Q: The target is a plasmid stabilization system protein from an unclassified Pelotomaculum: MGQKKYEVIISDAALNMLDSHIDFLARVNVNAARRTMDEILDNIESLQFNPERFPSYENRFLTDSHYRKMLSAKRYFIIYEISGNNVFVDYIVDCRQDYDWLIIS

The starting nanobody, numbered sequentially along its chain, is: QVQLVESGGGSVQAGGSLRLSCAASGQTDDIKSYGWFRQAPGKEREGVAALGLATGSTYYADSVKGRFTVSLDNAKNTVYLQMNSLKPEDTALYYCAALERKFVGGSLVIKYDYWGQGTQVTVSA

Predicted starting complex, target first:
Amino acid sequence: MGQKKYEVIISDAALNMLDSHIDFLARVNVNAARRTMDEILDNIESLQFNPERFPSYENRFLTDSHYRKMLSAKRYFIIYEISGNNVFVDYIVDCRQDYDWLIIS
Amino acid sequence: QVQLVESGGGSVQAGGSLRLSCAASGQTDDIKSYGWFRQAPGKEREGVAALGLATGSTYYADSVKGRFTVSLDNAKNTVYLQMNSLKPEDTALYYCAALERKFVGGSLVIKYDYWGQGTQVTVSA
Repeated sequence: MGQKKYEVIISDAALNMLDSHIDFLARVNVNAARRTMDEILDNIESLQFNPERFPSYENRFLTDSHYRKMLSAKRYFIIYEISGNNVFVDYIVDCRQDYDWLIIS
Repeated sequence: QVQLVESGGGSVQAGGSLRLSCAASGQTDDIKSYGWFRQAPGKEREGVAALGLATGSTYYADSVKGRFTVSLDNAKNTVYLQMNSLKPEDTALYYCAALERKFVGGSLVIKYDYWGQGTQVTVSA
């Protein structure tokens, strides 16, 4: 019934990935880049509520991970895991890339 | 540095409506989200609804979807929870909360840091 409250932590590595995606977009359209950053951060904030609602992420190279993935801003997967009362966002990847391969490299 | 004051609670019969208000004051420029939480006797506090200020995105608990609506009046710095089709199981102390994004080391930590004292909603059969 109730919605357990979680704290969300975006790792330094995930923030660097976000910065790289946003920097790439800003070279084309600064306003679009800002809107995309806002949407991604708002979606990540929503993981404070019912973070189990998004599917498990199955990486073909990592058979023992507990990751989940959330699509954000139509183009990015937020890769995260739930541990206790925390949600850890570890990767922010472009859904059109082979992110299974990128995550293990 | 942010104060939140809830109002609008009360008693209502099942099927009725209430609108809760949460007036925010102080240093509100850095608030990124407002949320509504509730706690029924003997239960843990649960998230009910939230509003992301950057995009206007909303979240609702499954138990309240279609019945509750969160909104913000920027001119009044007041967030609302419109509660329609109320049920006895909605009986609870309702809290408003506000969130700032904070860096801790190199990481960004997202949690609700500011809380009101709550307003009681009682729904009788």

Where do they meet?

A: The binder's CDR3 pairs with a target strand at V8 and I10, and joins CDR2 against an acidic helix carrying D38, D42 and E45. Binder framework residues meet the target's Q3, K5 and F49. All structures, and all gains or losses in binding, are computed rather than measured.

Q: The first step is D113N, at a CDR3 residue with no stable target contact. What happens?

A: Predicted affinity is lower. N113 also makes no stable contact, and the binder's I110 leaves the target's Q48, so the effect may be indirect.

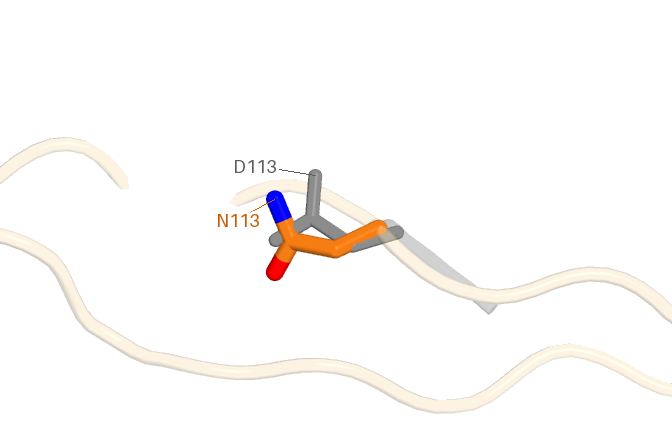
D113N has no target residue near enough to draw; close-ups show old side chains gray, new ones orange and target residues blue. Here and below, any dashes link polar atoms that lie close in one sampled model; the discussion ignores those that don't recur across predictions.

Q: What about L108Y? This CDR3 leucine pairs backbones with the target's I10 and rests against I10 and L15.

A: The variant is predicted to bind much more weakly, with no reliable pose. Tyrosine may be too bulky and polar for this hydrophobic spot.

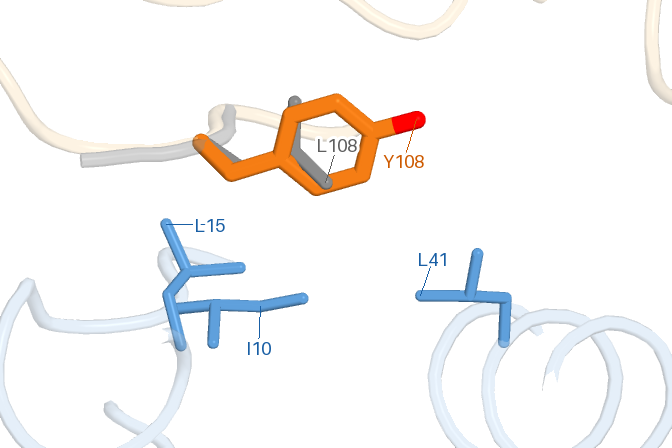
L108Y with target I10, L15 and L41.

Q: R101T changes a CDR3 arginine that touches the target's L41 and forms salt bridges with D42 and E45. How does it fare?

A: Predicted affinity is far lower, and the binder's placement is uncertain. Threonine probably lacks the reach and charge this acidic helix calls for.

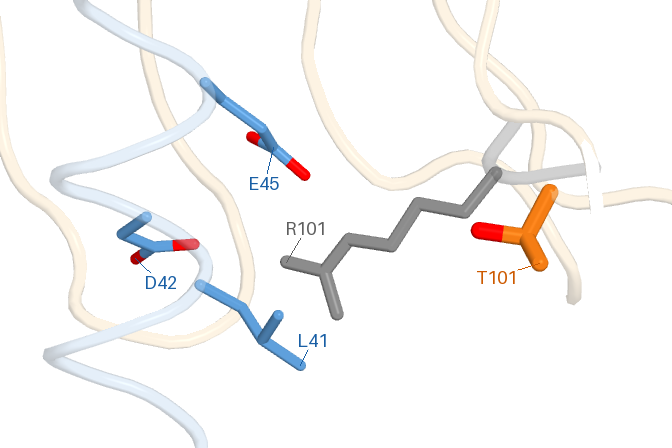
R101T, overlaid on the earlier pose, with target L41, D42 and E45.

Q: And L99P, where the CDR3 leucine only grazes the target's E45 and Q48?

A: It is predicted to bind more tightly and becomes the running best. Proline makes the same faint contacts, but the binder's S33 gains a hydrogen bond to E45 and V109 meets I9. Some contacts go, including R101's bridge to D42. Proline may help by shaping the loop.

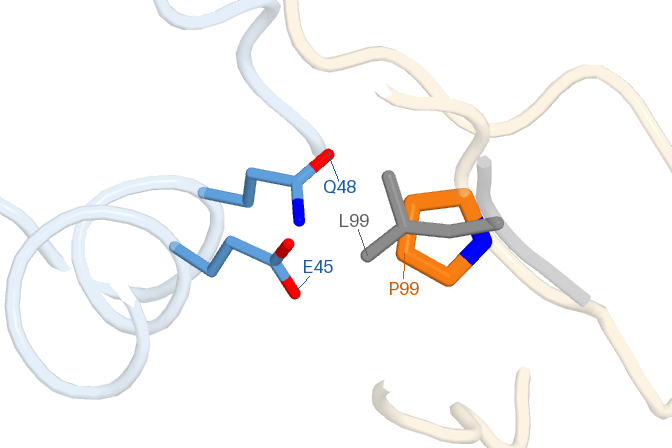
L99P with target E45 and Q48.

Q: With P99 kept, what does S107L do? This CDR3 serine brushes the target's I9 through D12, and L15.

A: Predicted affinity drops sharply. Leucine settles against I9 and S11, so the contacts don't explain the loss.

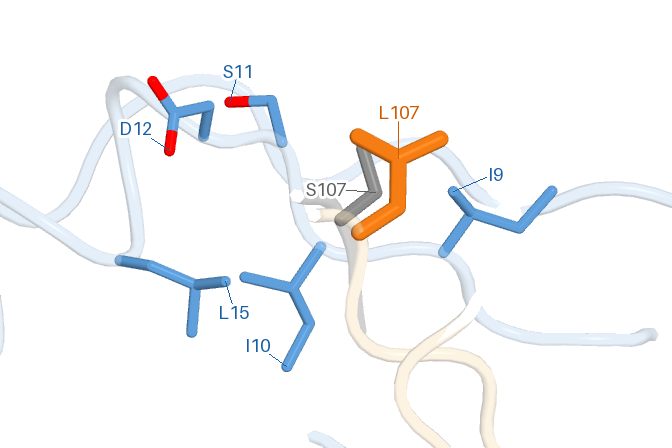
S107L with target I9 through D12, and L15.

Q: I110 in CDR3 pairs backbones with the target's V8 and lies against E45. What follows from I110R?

A: Much weaker binding is predicted, without a dependable pose. Despite the nearby acid, a long, charged side chain may fit poorly where the strands pair.

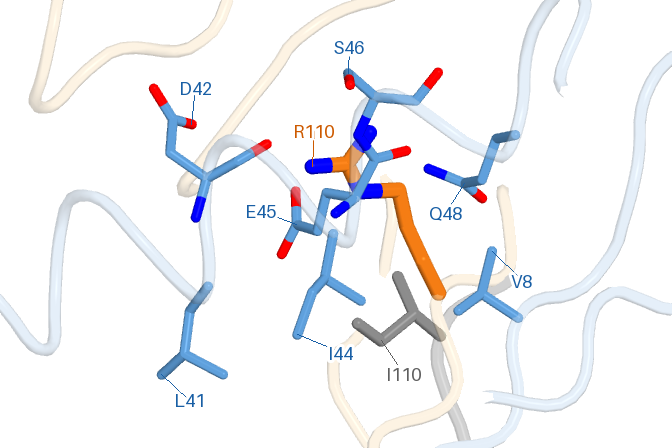
I110R, overlaid on the earlier pose, with target residues including V8, E45 and Q48.

Q: How about G56N, at a CDR2 glycine just within reach of the target's D42?

A: Predicted affinity is about the same, and the running best stands. Asparagine finds no lasting partner, which suggests it adds little.

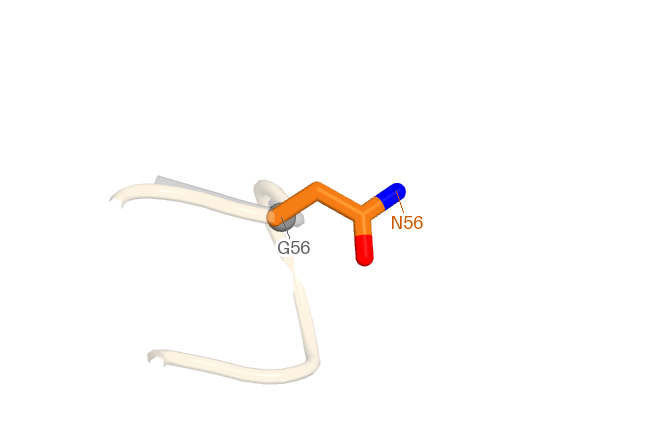
G56N, with no target residue near enough to draw.

Q: G52 in CDR2 also skims the target's D42. What does G52L do?

A: Predicted binding is essentially unchanged, so it is not kept. Leucine contacts D42 and S46, and the binder's R101 regains its bridge to D42. However, the binder's A54 leaves D38, while T55 loses E39 and its backbone hydrogen bond to D42. Gains and losses seem to cancel.

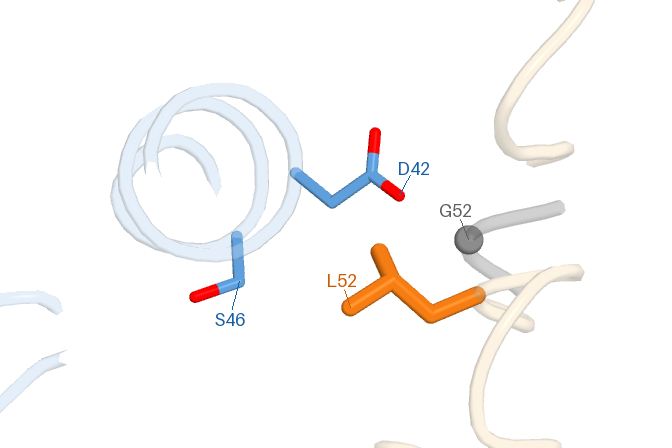
G52L with target D42 and S46.

Q: And G52S, at that same glycine?

A: This variant is predicted to bind more weakly. Serine hardly reaches D42, and T55's backbone bond again disappears, apparently with less compensation than leucine offers.

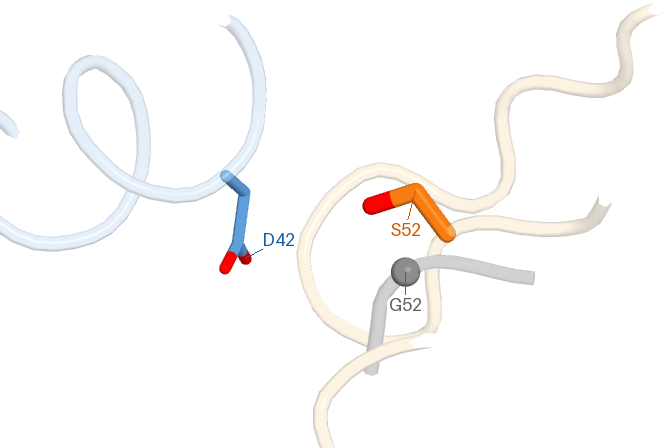
G52S with target D42.

Q: P99D+V109F changes CDR3 residues that graze the target's E45 and Q48, and contact I9, respectively. What is the result?

A: Predicted affinity is much lower, and no convincing pose emerges. Aspartate could repel E45, or phenylalanine could crowd the strand; their effects can't be separated.

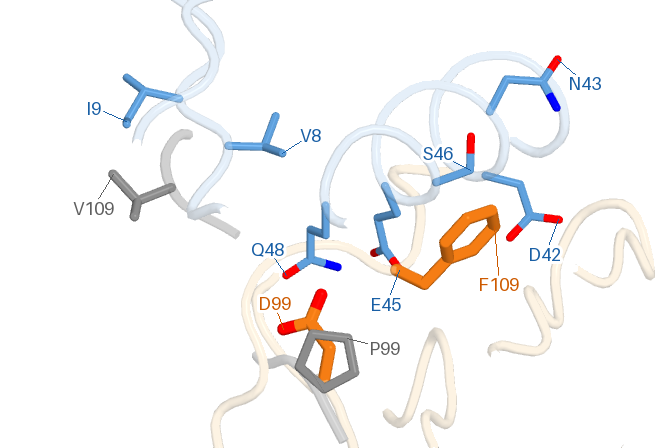
P99D+V109F, overlaid on the earlier pose, with target residues including I9, E45 and Q48.

Q: What of G52N, again replacing the glycine beside the target's D42?

A: Predicted affinity falls. Asparagine hydrogen-bonds to D42's backbone, but the binder's A54 and T55 lose the same contacts as with leucine. Every replacement tried here costs T55's backbone bond, suggesting that a side chain nudges CDR2 out of place.

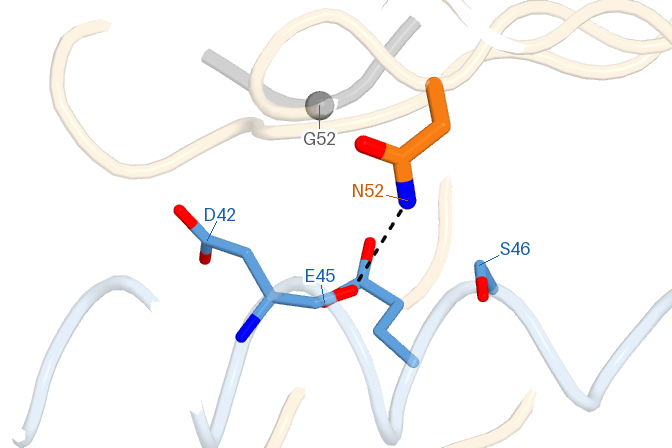
G52N with target D42, E45 and S46.

Q: In K32R+L108P, the CDR1 lysine lightly touches the target's D42 and E45, and the leucine holds I10 and L15. How does that go?

A: The pair is predicted to bind far more weakly, with no trustworthy pose. Proline lacks the backbone NH used in strand pairing, a plausible cause, though K32R may contribute.

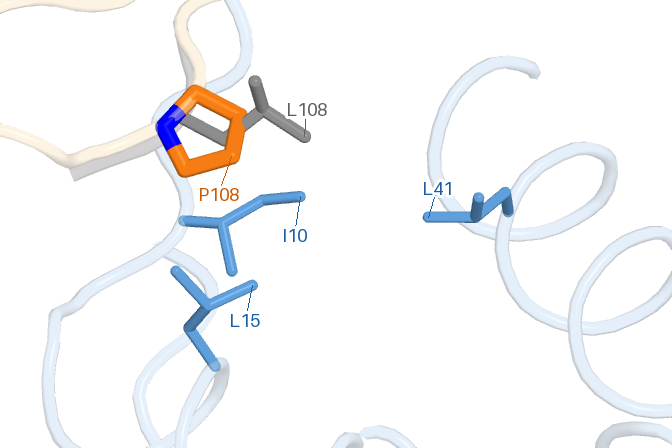
L108P with target I10, L15 and L41.

Q: What about S107N+L108G, changing that leucine and the serine that skims the target's I9 through D12, and L15?

A: Predicted affinity is again far lower, and the pose is unresolved. Glycine removes the hydrophobic side chain and may loosen the strand, but neither mutation is isolated.

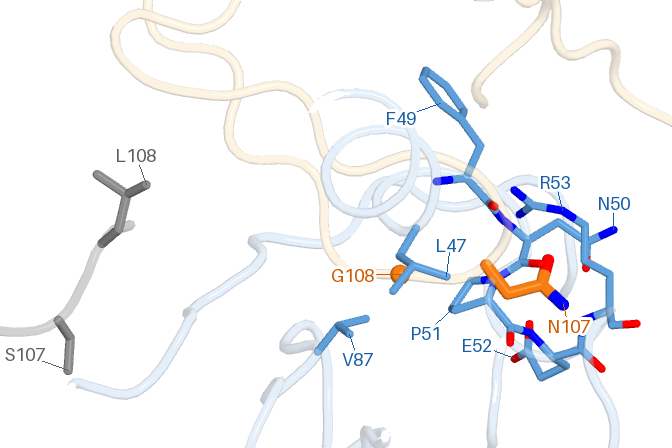
S107N+L108G, overlaid on the earlier pose, with target residues including L47, F49 and R53.

Q: Y112I replaces a CDR3 tyrosine lying against the target's K5, Q48 and F49. What changes?

A: Predicted affinity is higher, making this the running best. Isoleucine only brushes Q48, yet the binder's P99 closes on E45, R101 recovers its bridge to D42, and I110 regains side-chain contact with V8. The smaller residue may let CDR3 seat better.

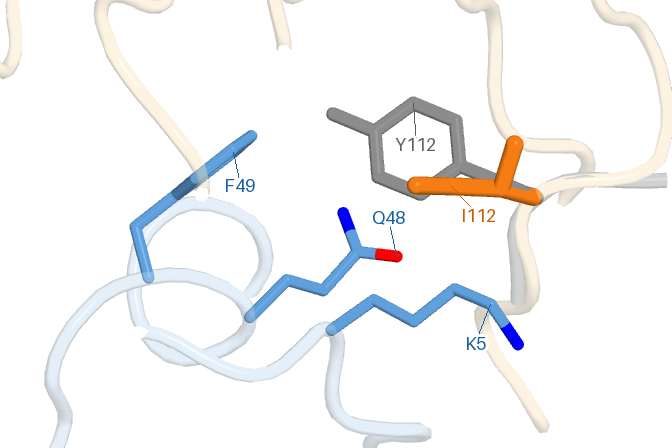
Y112I with target K5, Q48 and F49.

Q: Carrying P99 and I112, what does P99N+R101Y do? The proline rests on the target's E45, and the arginine touches L41 and bridges D42 and E45.

A: Much weaker binding is predicted, with no reliable placement. Losing the proline's rigidity, the arginine's charge or both could be responsible.

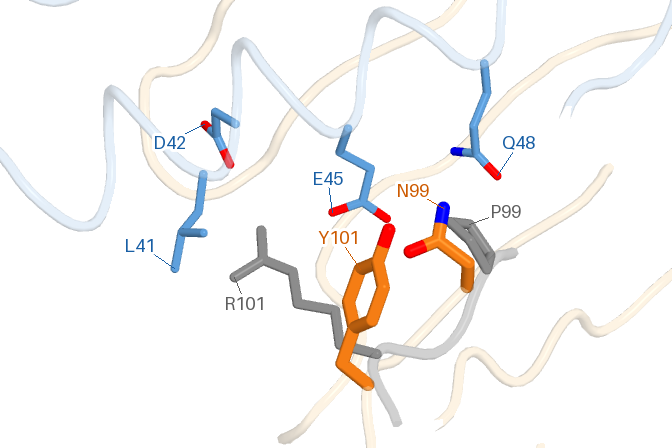
P99N+R101Y, overlaid on the earlier pose, with target L41, D42, E45 and Q48.

Q: And R101Y alone, at that same arginine?

A: It too has far lower predicted affinity. Tyrosine touches and hydrogen-bonds to E45, but the salt bridges vanish and the binder's P99 leaves E45. Together with R101T, this points to a need for positive charge.

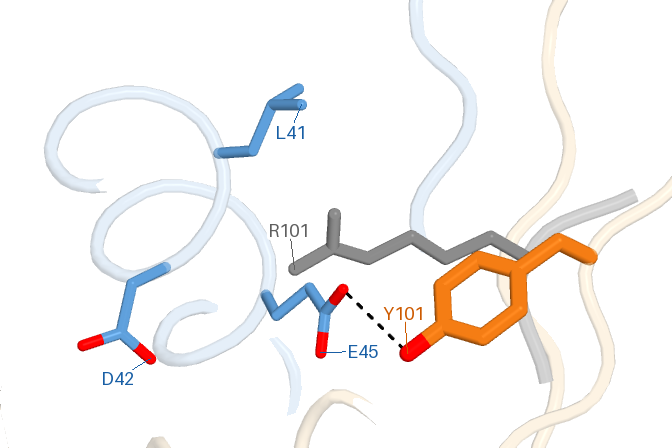
R101Y with target L41, D42 and E45.

Q: K111S+D113N alters a CDR3 lysine salt-bridged to the target's E7 and the aspartate with no stable contact. What is the outcome?

A: The pair is predicted to bind more tightly and becomes the running best. Serine touches and hydrogen-bonds to E7, N113 still has no partner, and the binder's I110 gains a backbone hydrogen bond to Q48. D113N alone lowered predicted affinity in the starting design, but that background differs and K111S is never tried alone, so credit stays with the pair.

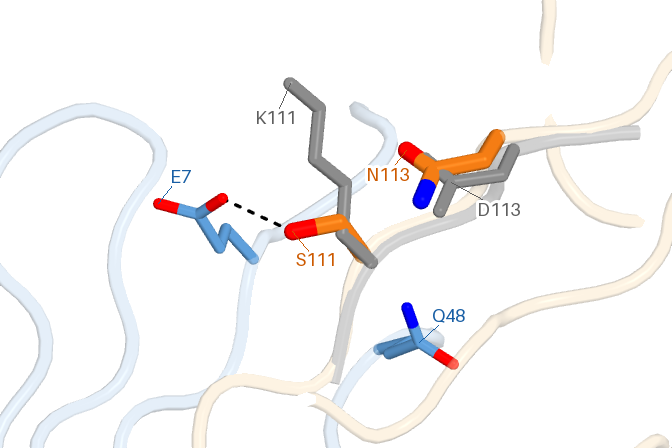
K111S+D113N with target E7 and Q48.

Q: Which design is best overall?

A: It carries L99P+K111S+Y112I+D113N and is predicted, with a confidently modelled interface, to bind much more tightly than the start: QVQLVESGGGSVQAGGSLRLSCAASGQTDDIKSYGWFRQAPGKEREGVAALGLATGSTYYADSVKGRFTVSLDNAKNTVYLQMNSLKPEDTALYYCAAPERKFVGGSLVISINYWGQGTQVTVSA

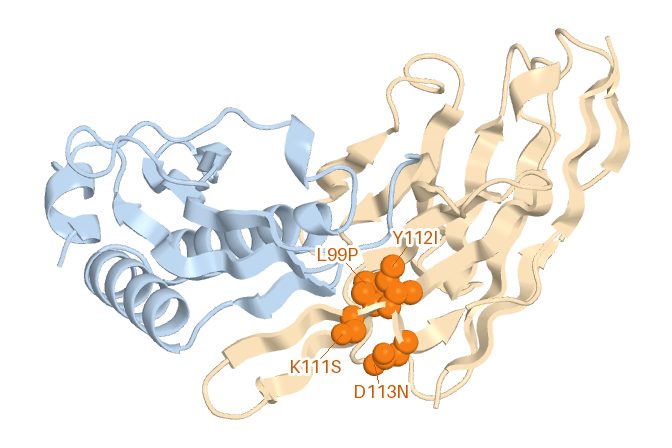
The final complex, with the target pale blue, the binder pale orange and changed side chains as orange spheres.

Q: What does this target want from a binder?

A: The predictions favor a CDR3 strand paired with the target's V8 and I10, with aliphatic side chains at binder positions 108 and 110, and an arginine at 101 bridging the target's D42 and E45. Around that core they favor proline at 99, isoleucine over tyrosine at 112, and serine at 111 together with asparagine at 113. The binder's S33 and T55 supply hydrogen bonds to the acidic helix, while F37, A50, Y59 and W115 cover the target's K5 and F49.

They disfavor neutral replacements for the binder's R101, tyrosine at 108, arginine at 110, leucine at 107, and serine or asparagine at 52. Proline or glycine at 108 also looks risky, though each appears only alongside another mutation.